# Mutating a helical minibinder against a DUF1491 family protein

The target was a bacterial DUF1491 family protein, or possibly one domain of it: MDDRLPAHVWIEAEISKCQAKGLSVYYINKGSLTGGTLLLKINGLGNGFRILTQIRDLDGNLSWMDALGEGDLEEREIDRYISRSIERDPDIWAIEIEDKTLKNPFEENKGDEYE

The starting binder had 84 residues: SPLLNPENLDPEEAIIYIHFLQDELYDLRQQMRALRSGAGGLSSAARRREYEIVLRAYDEVREELREVKEALEEAFRRRRRARQ

Folding the sequences together gives this model.
Amino acid sequence: MDDRLPAHVWIEAEISKCQAKGLSVYYINKGSLTGGTLLLKINGLGNGFRILTQIRDLDGNLSWMDALGEGDLEEREIDRYISRSIERDPDIWAIEIEDKTLKNPFEENKGDEYE
Amino acid sequence: SPLLNPENLDPEEAIIYIHFLQDELYDLRQQMRALRSGAGGLSSAARRREYEIVLRAYDEVREELREVKEALEEAFRRRRRARQ
């Protein structure tokens, strides 16, 4: 497709970047090789949890939305959401990333990297 | 649509609808690209008319997507306030 890499290519590249930073990354579900939405579970290792769903901004660029809202999410709520999502559509991808900052490492945020 | 009312919105259903609308936008963008490239047998005038029809559909879906995202975000804000 003209504007999009196959899912397995793009996701593996992002996982490699995370691993190079020392982050632990685990597949929860491998979805369609070419498509599928990506769910990111961020495990803050005591600093909370996030669950992000892949979306597109109005210009069509990859973006992210908190799928259950911000705030104090229990891991159990996130795990149930992921399970229901996979049951509804097995083509989705789901990944857990351990990162105490709770930042989304799949986003490029260059404003904070200049020091 | 009931997904536009933050008070009654089901966030899980709203996320599913958001993904559906994003797929529709992608399909409409591909249609517009094909019409601009001149593929098919349409005359230049017919192609221009079809492009305008697709563009209106695209703008409508884009506006719907914006509204659903805003409603979802407001629903999450309301739930957070209710927990305090």

All structures and effects described here were predicted, and none came from a binding measurement.

In the starting model, two binder helices met the target. On the first, Glu12 paired with target Arg84 and Arg88, Ile15 lay against target Thr53 and Ala67, and His19 hydrogen-bonded to target Thr53 and the Gln54 backbone. On the second, Arg62 reached target Leu58, Lys69 and Leu72 covered target Met65, and Phe76 rested on the target loop from Ala67 to Gly69.

Each candidate was made from, and compared with, the best design so far, called the parent sequence.

## L72F and R80I

Together, L72F and R80I were predicted to be damaging. Binder Leu72 had packed against target Met65, while Arg80 had only grazed target Glu70 and Gly71. The candidate could not be placed reliably on the target. An aromatic ring may have crowded Met65, but the two mutations were not separated.

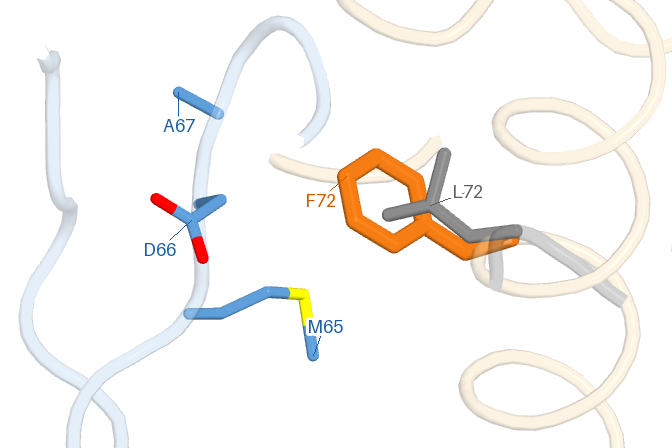
L72F near target Met65, Asp66 and Ala67, with the old side chain gray, the new one orange and target residues blue. In every panel, a dashed line is a polar contact in that particular model; the text goes by what most predictions agree on, which may be fewer bonds.

## E12D

E12D was expected to hurt binding. Binder Glu12 had lain against target Tyr81 and formed salt bridges with Arg84 and Arg88, whereas the mutant gave no dependable complex. Aspartate keeps the charge but is one methylene shorter, which suggests that reach mattered.

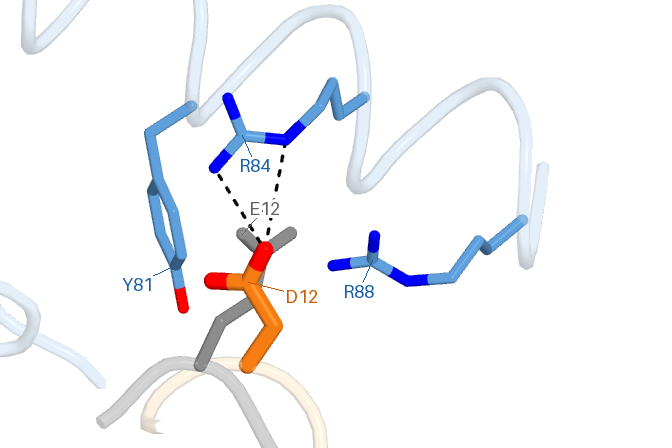
E12D beside target Tyr81, Arg84 and Arg88.

## R80H

R80H was predicted to be tolerated, with no gain, so the parent sequence stayed. Like the arginine before it, binder His80 merely brushed target Glu70 and Gly71. So marginal a contact apparently had little need of a full positive charge.

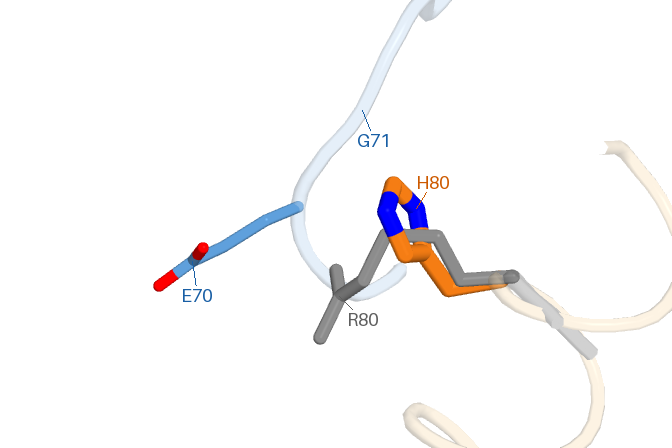
R80H near target Glu70 and Gly71.

## E12K and F76M

The candidate with E12K and F76M was predicted to bind worse, and its placement was uncertain. Lysine put a positive charge where binder Glu12 had paired with two target arginines, and methionine removed the ring lying on target Ala67, Leu68 and Gly69. Either could have been responsible.

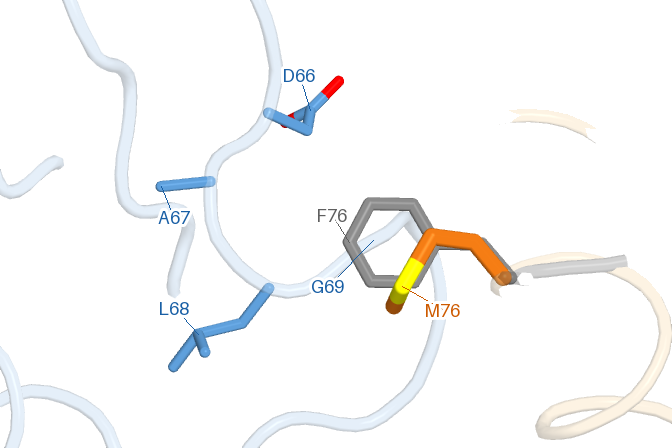
F76M, laid onto the parent's pose, with target Asp66 to Gly69.

## R33M

R33M was expected to make little difference and was not kept. Neither arginine nor methionine at this binder position made lasting contact with the target, so there was no evident interaction to lose.

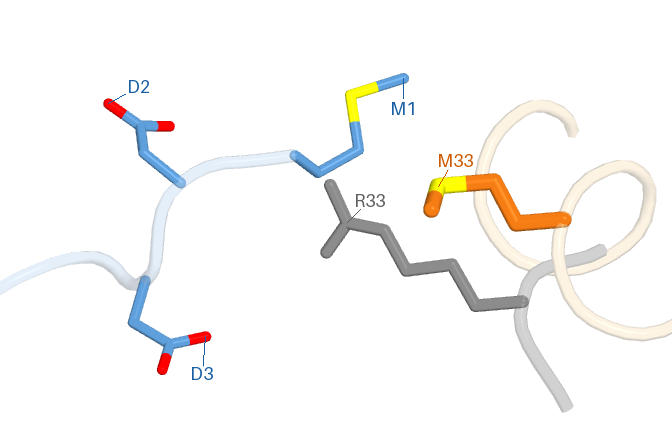
R33M with target Met1, Asp2 and Asp3.

## F76L

The single mutation F76L was predicted to be damaging. Binder Phe76 had spanned target Ala67, Leu68 and Gly69, and with leucine no convincing binding mode emerged. Both side chains are hydrophobic, so the loop may have needed the broad, flat face of the ring.

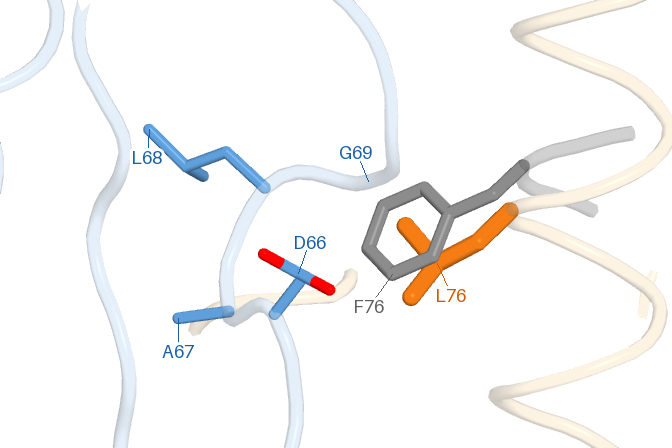
F76L beside target Asp66, Ala67, Leu68 and Gly69.

## Q22N

With Q22N, the design was predicted to bind far better, and it became the parent sequence. Binder Gln22 had leaned on target Ile55, whereas Asn22 lay against target Arg56 and hydrogen-bonded to its backbone. Binder Ile18 gained contact with target Ile55, while binder Lys69 lost its own bond to the Arg56 backbone. The shorter side chain probably held its amide at a better distance from the target strand, where backbone groups impose a fairly fixed geometry.

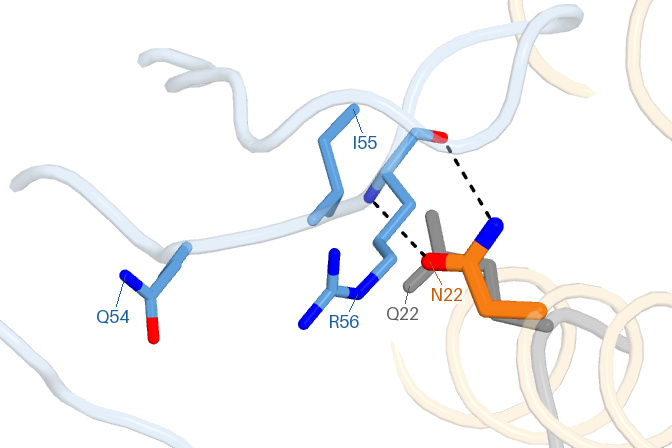
Q22N beside target Gln54, Ile55 and Arg56.

## N22L and L65V

Combining N22L with L65V was expected to hurt greatly, and left no reliable complex. A leucine side chain could not replace binder Asn22's hydrogen bond to target Arg56, and valine shortened the binder side chain resting on target Leu58. The share of each mutation remained unknown.

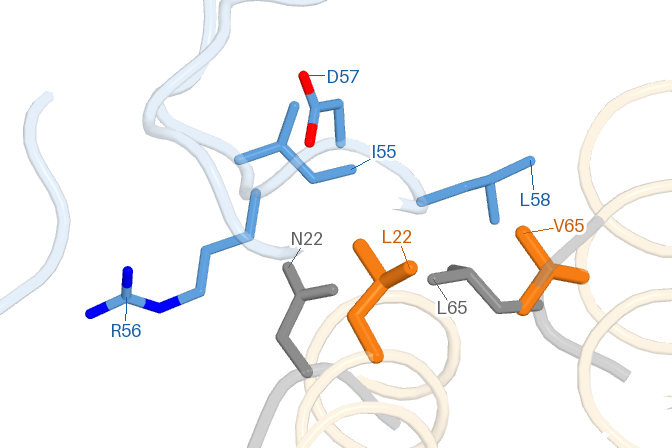
N22L and L65V with target Ile55 to Leu58.

## I15A

I15A was predicted to be highly damaging. Binder Ile15 had covered target Thr53 and Ala67, and the alanine version could not be positioned with confidence. A lone methyl group probably left too much of that surface unfilled.

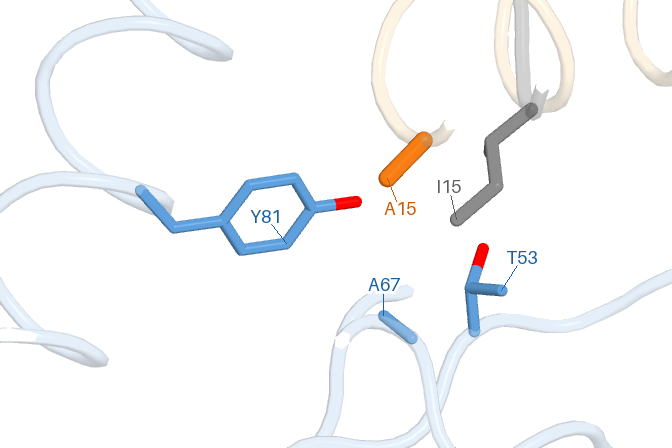
I15A near target Thr53, Ala67 and Tyr81.

## F76L in the Asn22 background

Repeated on the new parent sequence, F76L was predicted to bind far worse. Removing the ring from the target's Ala67 to Gly69 loop again left the binding mode uncertain. The hydrogen bond from binder Asn22 apparently could not compensate.

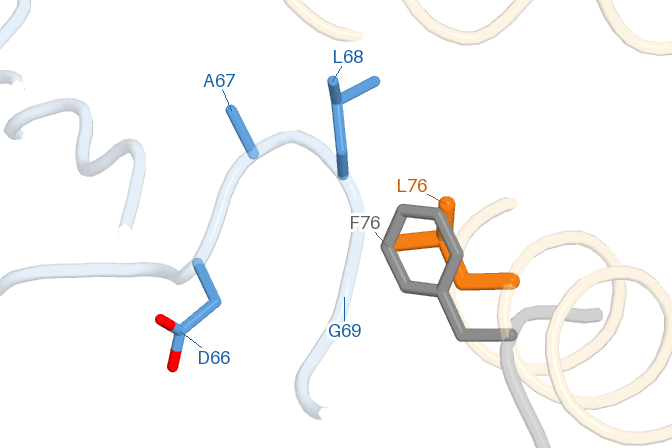
F76L with target Asp66 to Gly69.

## I53A

I53A was predicted to be tolerated but was not carried forward. Binder position 53 had no persistent target partner before or after, which may explain why the truncation that was costly at Ile15 was harmless here.

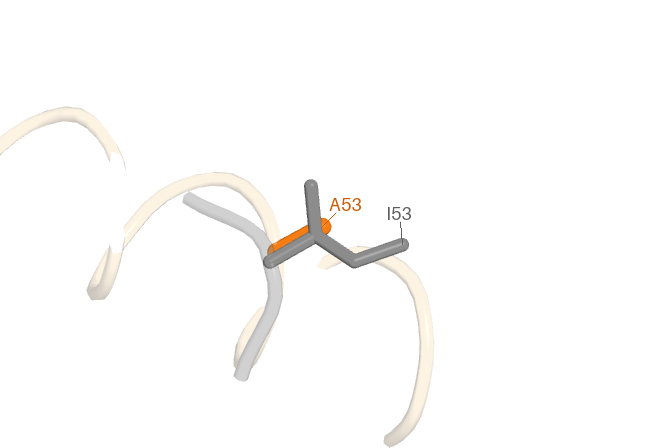
I53A, with no target residue near enough to draw.

## E12S

E12S was expected to hurt severely, and no trustworthy complex resulted. Short, neutral serine could not reproduce the salt bridges to target Arg84 and Arg88. Taken with the aspartate result, this suggested that binder position 12 needed length as well as, most likely, negative charge.

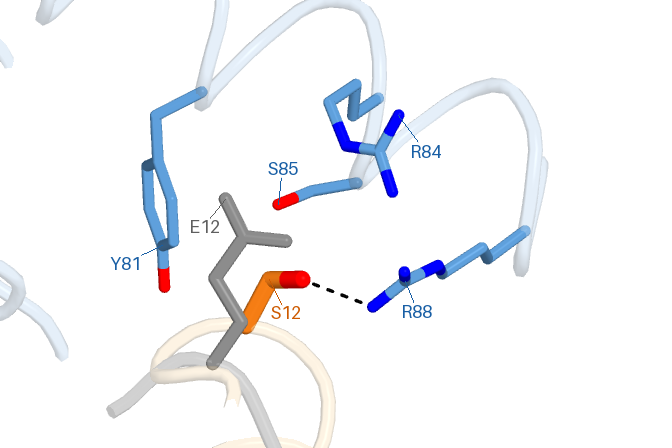
E12S near target Tyr81, Arg84, Ser85 and Arg88.

## L65Q

The L65Q candidate was predicted to bind far worse. Binder Leu65 had packed against target Leu58, and the mutant had no well-defined placement. A polar amide is costly to bury without hydrogen-bond partners, so it was probably a poor match for the target leucine.

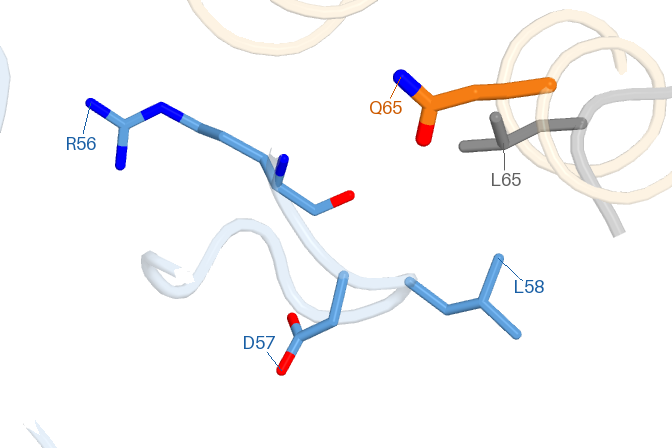
L65Q beside target Arg56, Asp57 and Leu58.

## R29N and L65W

R29N with L65W was predicted to be tolerated, leaving the parent sequence unchanged. Binder Trp65 kept the contact with target Leu58 and added Asp57. Binder position 29 lost its faint contact with target Gly60, and binder Arg62 lost a salt bridge to target Asp59. Position 65 seemed to accept a larger hydrophobic group, though gains and losses may have cancelled.

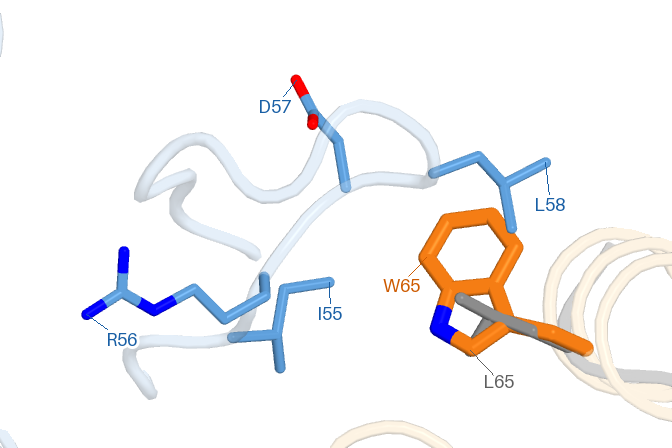
L65W with target Ile55 to Leu58.

## I16Y and R66W

The pair I16Y and R66W was expected to hurt. Binder Ile16 had rested on target Arg88, but tyrosine found no stable partner. Binder Trp66 touched target Leu58 as arginine had, and binder Ile15 gained contact with target Met65. The lost packing on Arg88 was a plausible cause, but neither mutation was tried alone.

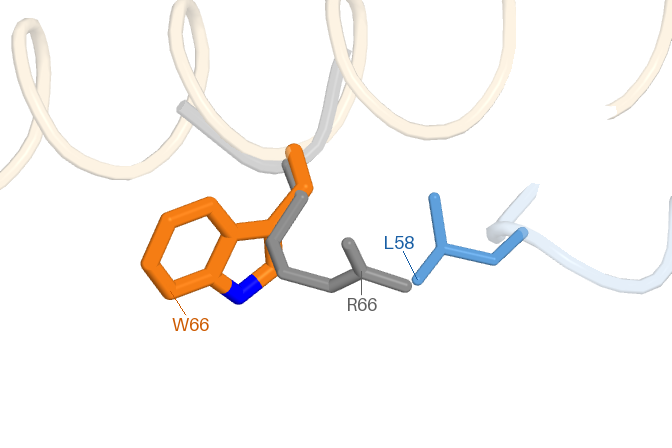
R66W beside target Leu58.

## Y26T

Y26T was predicted to be advantageous and joined Q22N in the parent sequence. Binder Tyr26 had only skimmed target Arg4 in the preceding parent, and threonine made similarly faint contact with target Arg56. These contacts did not explain the gain.

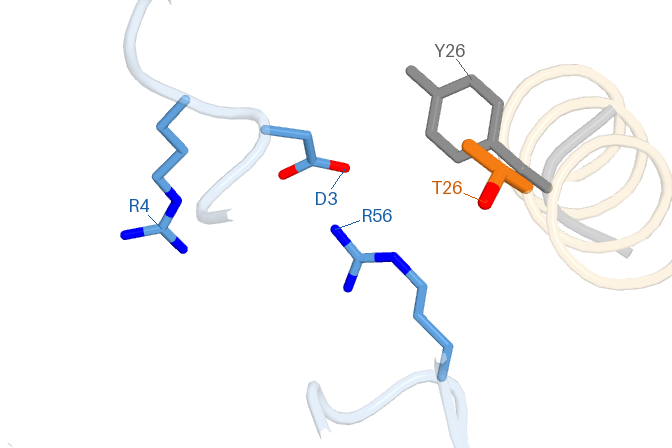
Y26T with target Asp3, Arg4 and Arg56.

## Y58L and K69R

Y58L plus K69R was expected neither to help nor to hurt, and was not retained. Binder position 58 lost a glancing contact with target Leu58, and binder Arg62 stopped packing there too. Binder position 69 exchanged packing on target Met65 for light contacts with Ile55, Arg56 and Asp57. Why these losses cost so little was unclear.

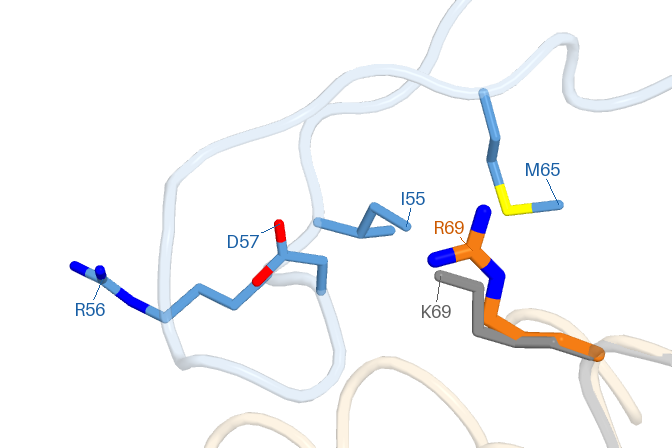
K69R near target Ile55, Arg56, Asp57 and Met65.

## R29H and R83N

R29H and R83N together were predicted to be very damaging, with no credible complex. Binder Arg29 had lightly touched the target stretch from Asp57 to Gly60, and binder Arg83 had formed a salt bridge with target Glu77. Both mutations removed positive charge near acidic residues. The earlier tolerance of R29N hinted at Arg83, but came from a different pairing and parent.

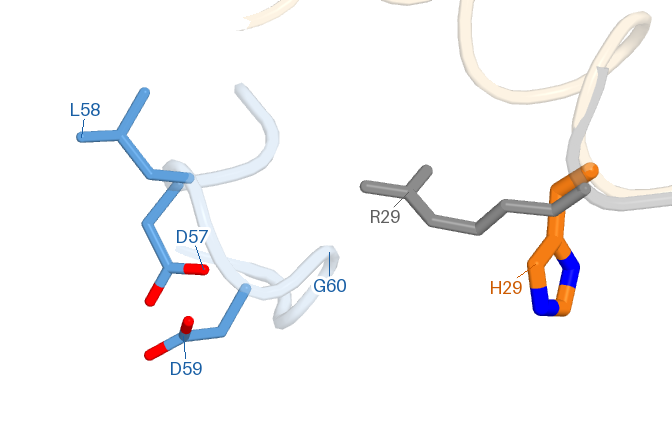
R29H with target Asp57, Leu58, Asp59 and Gly60.

## Q30R and L72V

The candidate carrying Q30R and L72V was predicted to bind better, and both mutations were kept. Binder position 30 had no consistent target contact in either form, while Val72 stayed on target Met65. Binder Lys69 gained packing on target Ile55, and binder Phe76 regained it on target Ala67. The smaller valine may have let the helix settle, or the added positive charge may have suited the acidic target; neither effect was isolated.

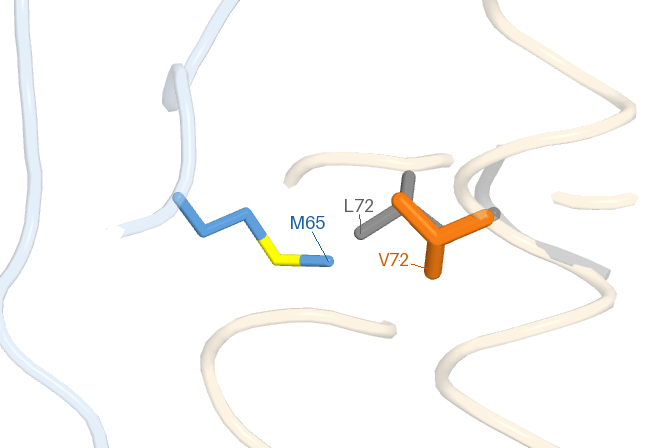
L72V beside target Met65.

## The resulting design

The best design carried Q22N, Y26T, Q30R and L72V. Its interface was modelled with confidence, and it was predicted to bind far better than the starting binder.

Its sequence was: SPLLNPENLDPEEAIIYIHFLNDELTDLRRQMRALRSGAGGLSSAARRREYEIVLRAYDEVREELREVKEAVEEAFRRRRRARQ

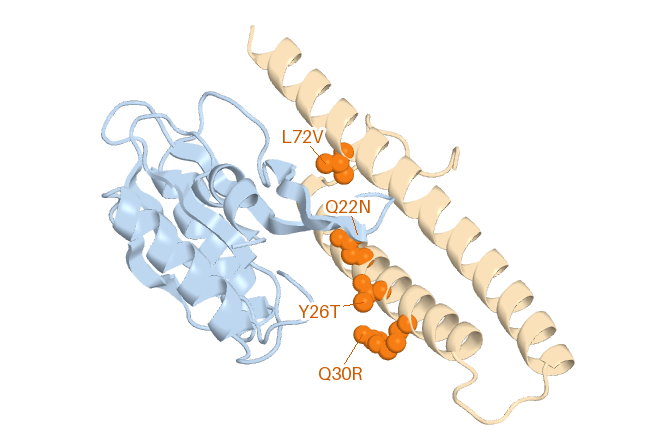
The whole final complex, with the target pale blue, the binder pale orange and side chains that differ from the start as orange spheres.

## What this target wants from a binder

On the binder's first helix, the predictions favored glutamate at position 12 to reach target Arg84 and Arg88, a substantial hydrophobic side chain at 15 against target Met65 and Ala67, and the short amide of asparagine at 22 to bond with the target Arg56 backbone. Threonine was preferred to tyrosine at 26, for unclear reasons. Binder Ile16, Ile18 and His19 completed this face but were never varied individually.

On the second helix, the predictions favored a sizeable hydrophobic residue at 65 against target Leu58 and phenylalanine at 76 across the target's Ala67 to Gly69 loop. Valine at 72 suited target Met65, at least alongside binder Arg30. Binder Arg62, Arg66 and Lys69 added contacts around target Ile55, Leu58 and Asp59.

The predictions argued against shortening binder Glu12 or giving up its charge, trimming Ile15, putting a polar amide at 65, or replacing the ring at 76. Paired mutations also cautioned against losing the amide at 22, placing aromatic residues at 16, 66 or 72, and removing Arg29 and Arg83 together.